# Shaping a minibinder against the ribonuclease VapC

The surface we are covering is a largely helical patch of the bacterial ribonuclease VapC, with exposed phenylalanines and leucines in the middle and polar groups around the rim. A 65-residue minibinder lies across it, using its first and third helices.

Here is the target: MRLWILDTDTLSLFLHGEPNVCQRVSRVVPDELAVAIITVEEVLTGWYAEVRRARRDEQLVRAYAALQQAVEFFRFVRILPFNQDAVRRYHELRRQHRRVGTNDLRIAAIAMEHLGIVVTRNEGDFGVVEGLVTEDWSTLSE

And here is the starting binder: MSRAAVFRAILIVQEFVNRKRKKGKKKLTEEDKEEAYELLGDIIEEEGDDESLLIIVDFLFNILN

A model of the two together, with the target as the first chain:
């Protein structure tokens, strides 16, 4: 069974309606699509930062509403865990790829443990990881 | 609510917003949100879970607006 793991950037493209990504999502069996928990962390961290930046009551209310909506939305998405097998593989990858960001390597580790395909526009970071399969859904227009 | 219904709902709302933007609307209103939600009527009947669809519409309008 194939598994596509959207990185944070690709998830954002999907949610913002990027046509190529949306077309691919519409053709995929829903249970074959997932995100890593790292992507959930990155999205929620973004809204938490907005809470901290708020200076007016209106901004604070909107920031918390956005954070709450993101938390509730992720109930509908398949989320892959960062478990003991993933952390072990992450440490192996980190030793080999010191220039790749820790979050990208954690996503790569999860993907490799699931024999999944990372969907990303960042071939520079993910493409150096030997044995990792990647796809870019933003450029596969039909 | 099934994941298939979730993805259908997202795509329907995105196309609705895209149509509004092609007609020159830059800021979406609460009336627009209600209109988008009405487009999900078939999914509501199939799934019986209107609370989940409200969550999805709210989230997408926060992202897209």
């Amino acid at each position: 069974m194939r598994l596509w793991i959207l990185d944070t950037d690709t998830l954002s493209l999907f949610l913002h309606g990027e046509p190529n990504v949306c077309q691919r999502v519409s053709r995929v069996v829903p249970d074959e699509l997932a995100v890593a928990i790292i992507t959930v962390e990155e999205v929620l961290t973004g809204w938490y930062a907005e809470v901290r930046r708020a200076r007016r009551d209106e901004q604070l209310v909107r920031a918390y509403a956005a954070l709450q909506q993101a938390v509730e939305f992720f109930r509908f998405v398949r989320i892959l865990p960062f478990n003991q097998d993933a952390v072990r593989r992450y440490h192996e990858l980190r030793r080999q790829h010191r220039r790749v960001g820790t979050n990208d390597l954690r996503i790569a580790a999860i993907a490799m443990e699931h024999l999944g395909i990372v969907v990303t526009r960042n071939e520079g970071d993910f493409g150096v990881v030997e044995g990792l399969v990647t796809e870019d859904w933003s450029t596969l227009s039909e | 609510m099934s994941r298939a219904a979730v993805f259908r709902a997202i795509l329907i709302v995105q196309e609705f917003v895209n149509r509004k933007r092609k007609k020159g609307k830059k800021k979406l209103t609460e009336e627009d949100k209600e209109e988008a939600y009405e487009l999900l009527g078939d999914i509501i009947e199939e799934e019986g879970d209107d609370e989940s669809l409200l969550i999805i519409v709210d989230f997408l309008f926060n992202i897209l607006n």

All the structures and outcomes we will see are computed, and none is measured. At each step we change the incumbent, the best design so far, and compare the result with it.

## Gln14Leu

The Gln14Leu variant should bind more tightly than the starting design, and it becomes the incumbent. In the binder's first helix, Gln14 hydrogen-bonds to the backbone of the target's Phe14 and Leu15. Leucine gives that up and rests against the target's Phe14 and Gly17. Burying a nonpolar side chain here seems to be worth more than the hydrogen bonding.

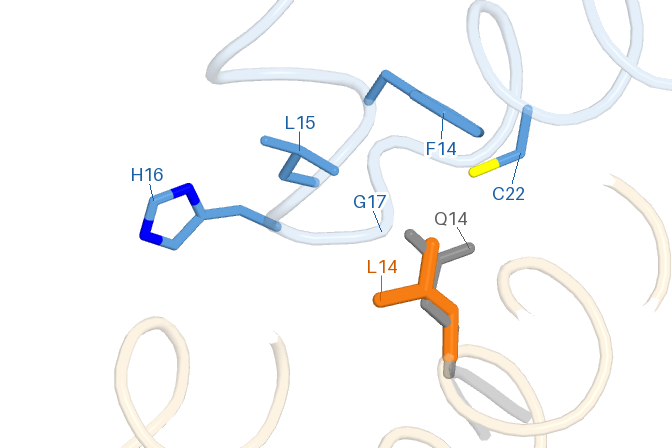
Gln14Leu, with the old side chain in gray, the new one in orange and the target's Phe14, Leu15, His16, Gly17 and Cys22 in blue. Each close-up shows one of several predicted models, with close polar atoms joined by dashes; the discussion ignores those that don't recur across predictions.

## Asp58Asn

Next we alter the third helix by Asp58Asn. The predicted grip stays about as it was, so we keep the incumbent. Both side chains only graze the target's Gln69, which suggests that the negative charge contributes little.

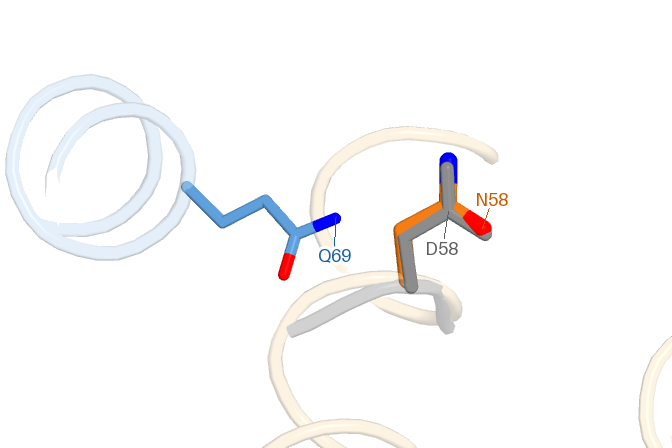
Asp58Asn beside the target's Gln69.

## Asp58Glu

With Asp58Glu, computed binding comes out about equal to the incumbent's, and aspartate stays. The longer glutamate makes fuller contact with the target's Gln69, to no evident benefit.

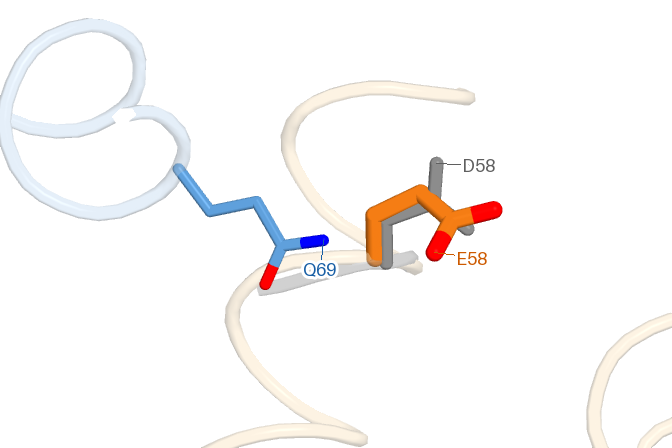
Asp58Glu beside the target's Gln69.

## Ile10Ala

Predicted binding after Ile10Ala is weaker, so we drop it. From the first helix, Ile10 spans the target's Phe14 and Phe73, whereas alanine reaches only Phe14. The binder's Ile55 also leaves the target's Phe76. New contacts form elsewhere, but apparently cannot make up for the lost packing between the rings.

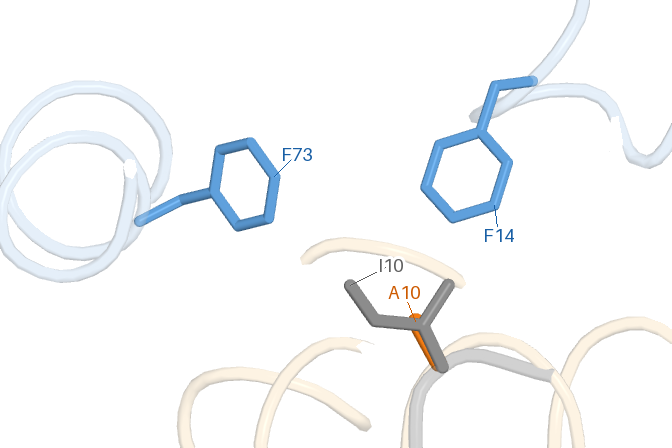
Ile10Ala with the target's Phe14 and Phe73.

## Ile56Thr

The Ile56Thr variant should bind far less tightly than the incumbent, and we discard it. Ile56, in the third helix, lies against the target's Phe76. The smaller, more polar threonine makes no lasting contact, and neighboring Ile55 loses the ring too. The binder's Met1 and Arg3 now touch Phe76, but they seem poor replacements.

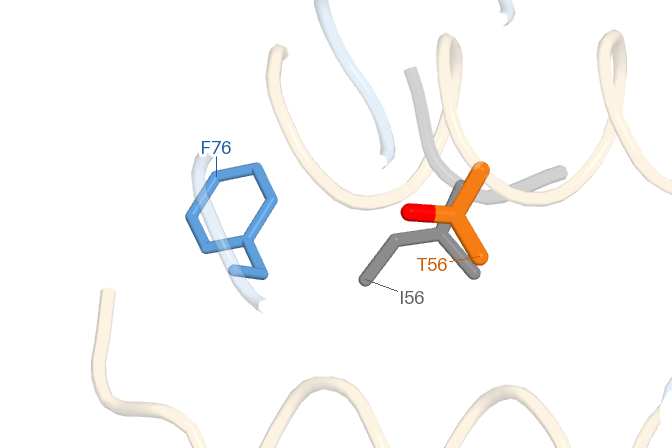
Ile56Thr with the target's Phe76.

## Ile56Pro

We alter the same position by Ile56Pro. The modelled grip loosens sharply, and isoleucine stays. Proline also fails to hold the target's Phe76, and it may distort the helix, since it has no backbone amide hydrogen to donate. The shared loss points to the packing of Ile56 on that ring as an anchor.

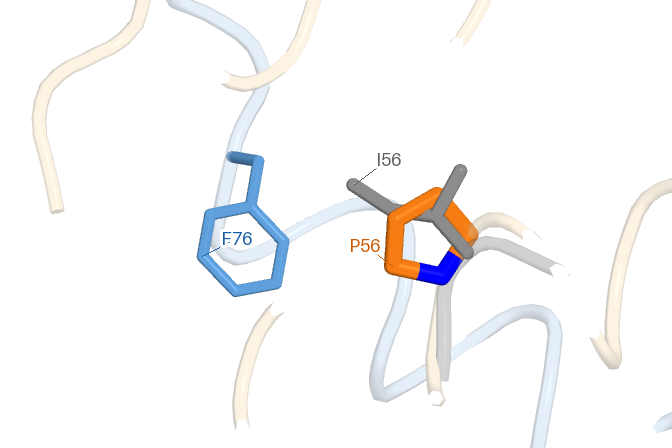
Ile56Pro with the target's Phe76.

## Leu14Ile

With Leu14Ile, predicted binding comes out weaker, so leucine remains. Isoleucine keeps the target's Phe14 and Gly17 and even adds Leu15 and Cys22. The contacts, then, do not explain the result. Perhaps branching next to the backbone suits this helical site less well.

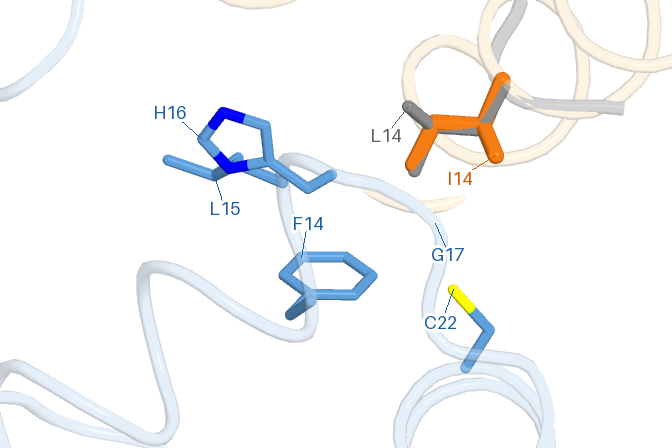
Leu14Ile among the target's Phe14, Leu15, Gly17 and Cys22.

## Ile10Leu

Computed binding after Ile10Leu is about the same, and the incumbent stands. Leucine spans the target's Phe14 and Phe73 just as isoleucine does. Recall the alanine: this position appears to need enough nonpolar bulk to reach both rings, with some freedom of shape.

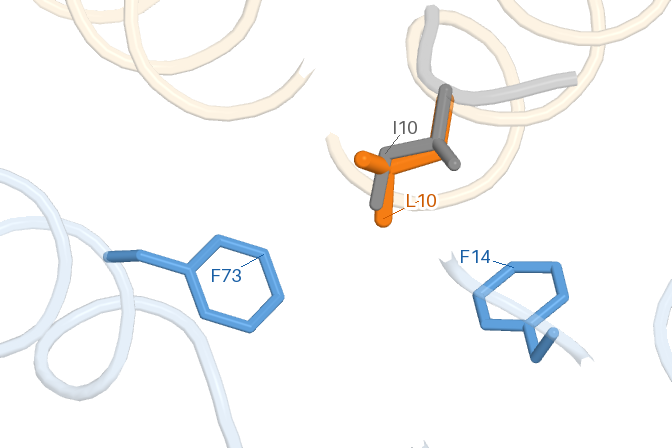
Ile10Leu with the target's Phe14 and Phe73.

## Leu14Met

The Leu14Met variant should bind much less tightly, and we set it aside. Methionine keeps the target's Gly17 but trades Phe14 for His16. Being hydrophobic is evidently not enough, and this flexible chain probably fills the site less well than leucine.

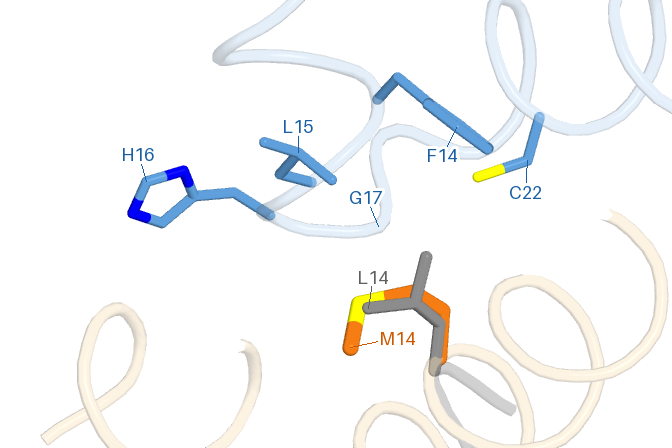
Leu14Met among the target's Phe14, His16 and Gly17.

## Phe59Leu

Now we alter the third helix by Phe59Leu. The predicted grip loosens, so we keep phenylalanine. Its ring covers the target's Leu15, Gln69, Ala70 and Phe73, while leucine retains only Gln69 and Phe73. The binder's Ile55 and Ile56 also come off the target's Phe76, so the large ring may help seat the whole helix.

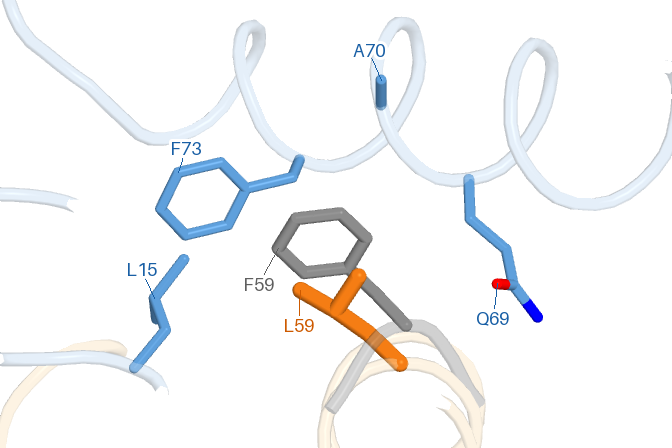
Phe59Leu against the target's Leu15, Gln69, Ala70 and Phe73.

## Leu64Asn

With Leu64Asn, modelled binding comes out stronger, and we have a new incumbent. At the end of the third helix, Leu64 simply touches the target's His16. Asparagine keeps that contact and hydrogen-bonds to the backbone of the target's Leu15, a plausible gain at an edge where backbone is accessible.

Elsewhere, the binder's Leu14 picks up the target's Leu15, and its Arg3 and Asn18 form hydrogen bonds to the backbone of the target's Phe76 and Gly17, respectively.

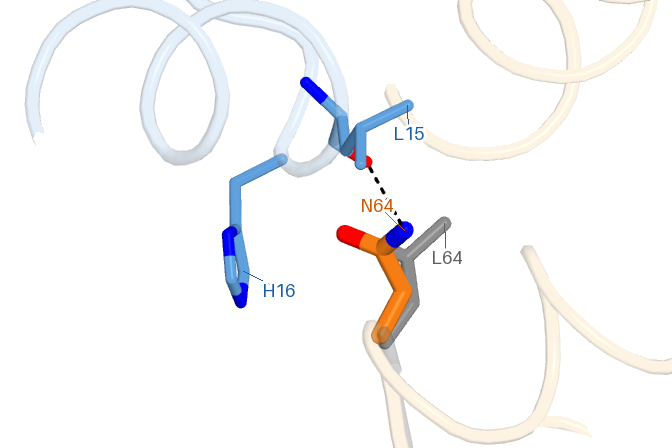
Leu64Asn beside the target's Leu15 and His16.

## Asp58Asn, with Asn64 in place

Predicted binding after Asp58Asn is about the same in this background too, and we do not adopt it. Aspartate now rests on the target's Gln69 and asparagine only brushes it, yet the difference hardly seems to matter.

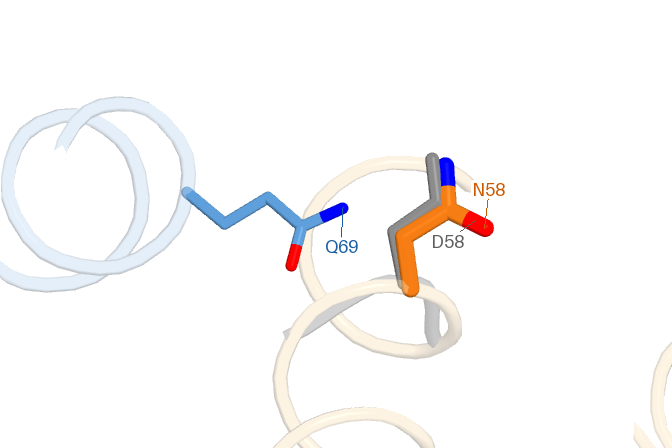
Asp58Asn beside the target's Gln69.

## Arg3Met, Val6Met, Leu11Val and Ile63Val

The variant carrying Arg3Met, Val6Met, Leu11Val and Ile63Val should bind far less tightly, and none of these substitutions is kept from this step. In the first helix, Met3 loses arginine's salt bridge to the target's Asp31, its contact with Arg78 and its hydrogen bond to the Phe76 backbone. Met6 stays on the target's Phe76, but the shorter Val11 no longer reaches Cys22.

In the third helix, position 63 loses its backbone hydrogen bond to the target's His16, and Ile55 leaves Phe76. The salt bridge is a tempting culprit, but we cannot separate simultaneous changes.

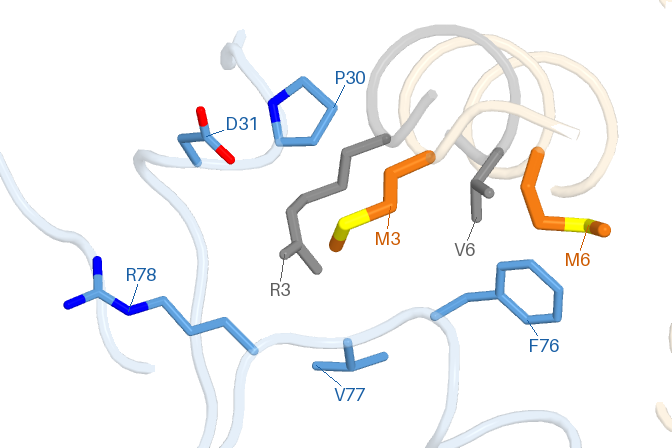
Arg3Met and Val6Met near the target's Pro30, Asp31, Phe76 and Arg78.

## Ala4Phe, Val6Phe, Leu14Ile and Ile63Val

We alter the binder by Ala4Phe, Val6Phe, Leu14Ile and Ile63Val together. Its predicted grip loosens, and the incumbent stays. Phe4, like alanine, only skims the target's Pro30, and Val63 preserves isoleucine's contacts.

Phe6 extends from the target's Phe76 to Phe73 and Val77, while the binder's Ile55 and Ile56 lose Phe76, so the new ring may be crowding them out. Ile14 again adds the target's Cys22, and since it lowers predicted binding on its own, it may share the blame.

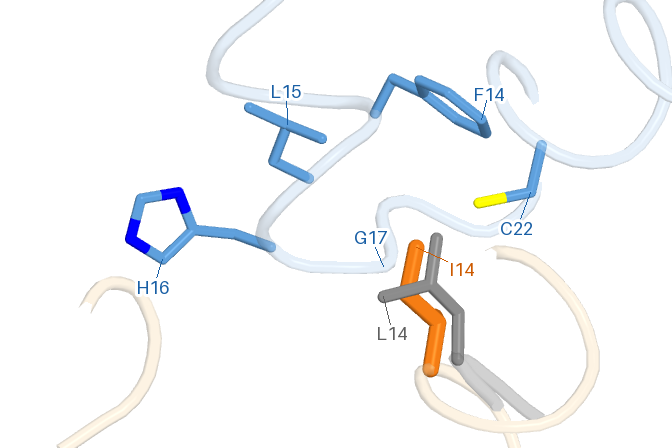
Leu14Ile among the target's Phe14, Leu15, Gly17 and Cys22.

## Phe7Leu, Tyr37Met, Asn62Thr and Ile63Val

With Phe7Leu, Tyr37Met, Asn62Thr and Ile63Val, computed binding comes out stronger, and all four enter the incumbent. Leu7 keeps the target's Pro30 and Leu33 but gives up Phe14 and Val25. Position 37, in the second helix, has no lasting target contact before or after.

Where Asn62 touches only the target's Ala66, threonine also meets Trp47 and hydrogen-bonds to Gln69, a good match for its methyl and hydroxyl groups. Val63 holds the target's Leu15 and His16. Meanwhile, the binder's Arg3 loses its hydrogen bond to Phe76, and Asn64 loses His16. Thr62 offers an appealing explanation, but the credit belongs to the set.

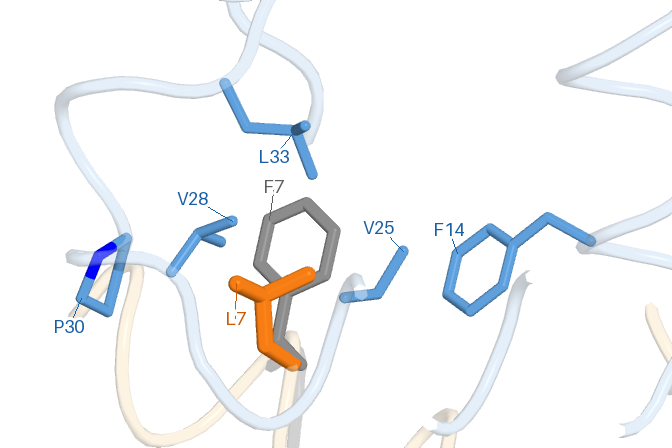
Phe7Leu near the target's Phe14, Val25, Pro30 and Leu33.

## Leu14Lys

Predicted binding after Leu14Lys is much weaker, and leucine stays. Lysine hydrogen-bonds to the backbone of the target's Leu15 and touches His16, but, like methionine, it abandons Phe14. The binder's Asn18 also loses its hydrogen bond to the target's Gly17. A long, charged chain seems ill suited to this site.

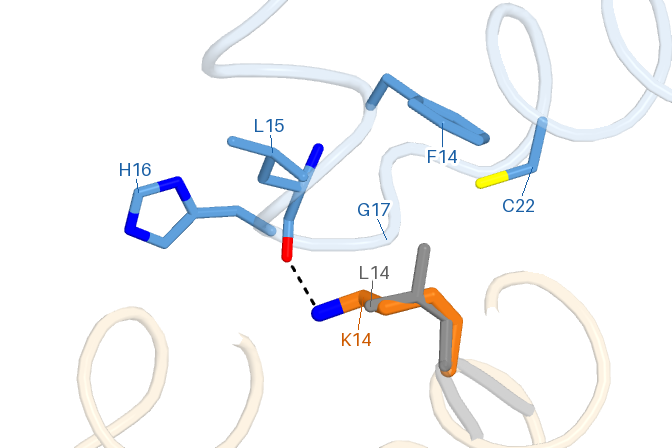
Leu14Lys among the target's Phe14, Leu15, His16 and Gly17.

## What this target wants

The best design overall carries Phe7Leu, Gln14Leu, Tyr37Met, Asn62Thr, Ile63Val and Leu64Asn. It has a confidently modelled interface and is predicted to bind far more tightly than the starting design.

Here is its sequence: MSRAAVLRAILIVLEFVNRKRKKGKKKLTEEDKEEAMELLGDIIEEEGDDESLLIIVDFLFTVNN

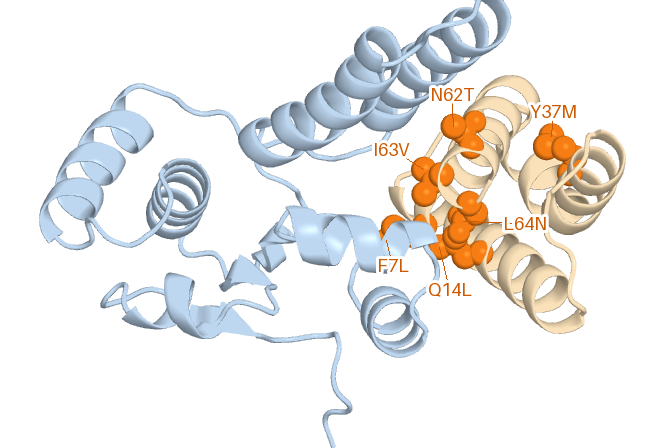
The final complex, with the target in pale blue, the binder in pale orange and the side chains that differ from the start as orange spheres.

The predictions favor a closely fitted nonpolar center. On the binder's first helix, that means isoleucine or leucine at position 10, spanning the target's Phe14 and Phe73, and specifically leucine at 14. On the third, it means Ile56 against the target's Phe76 and the broad ring of Phe59 over Leu15 and Phe73.

At the rim, the predictions favor the binder's Asn64, bonding to the target's Leu15 backbone. The favored design also pairs its Arg3 with the target's Asp31 and its Thr62 with Gln69, though neither is tested alone. Position 58 accepts aspartate, asparagine or glutamate about equally.

What should we avoid? The predictions argue against alanine at binder position 10, leucine at 59, threonine or proline at 56, and long, flexible side chains at 14. Be wary, too, of any change that pulls the binder's Ile55 or Ile56 off the target's Phe76, even if it adds contacts elsewhere.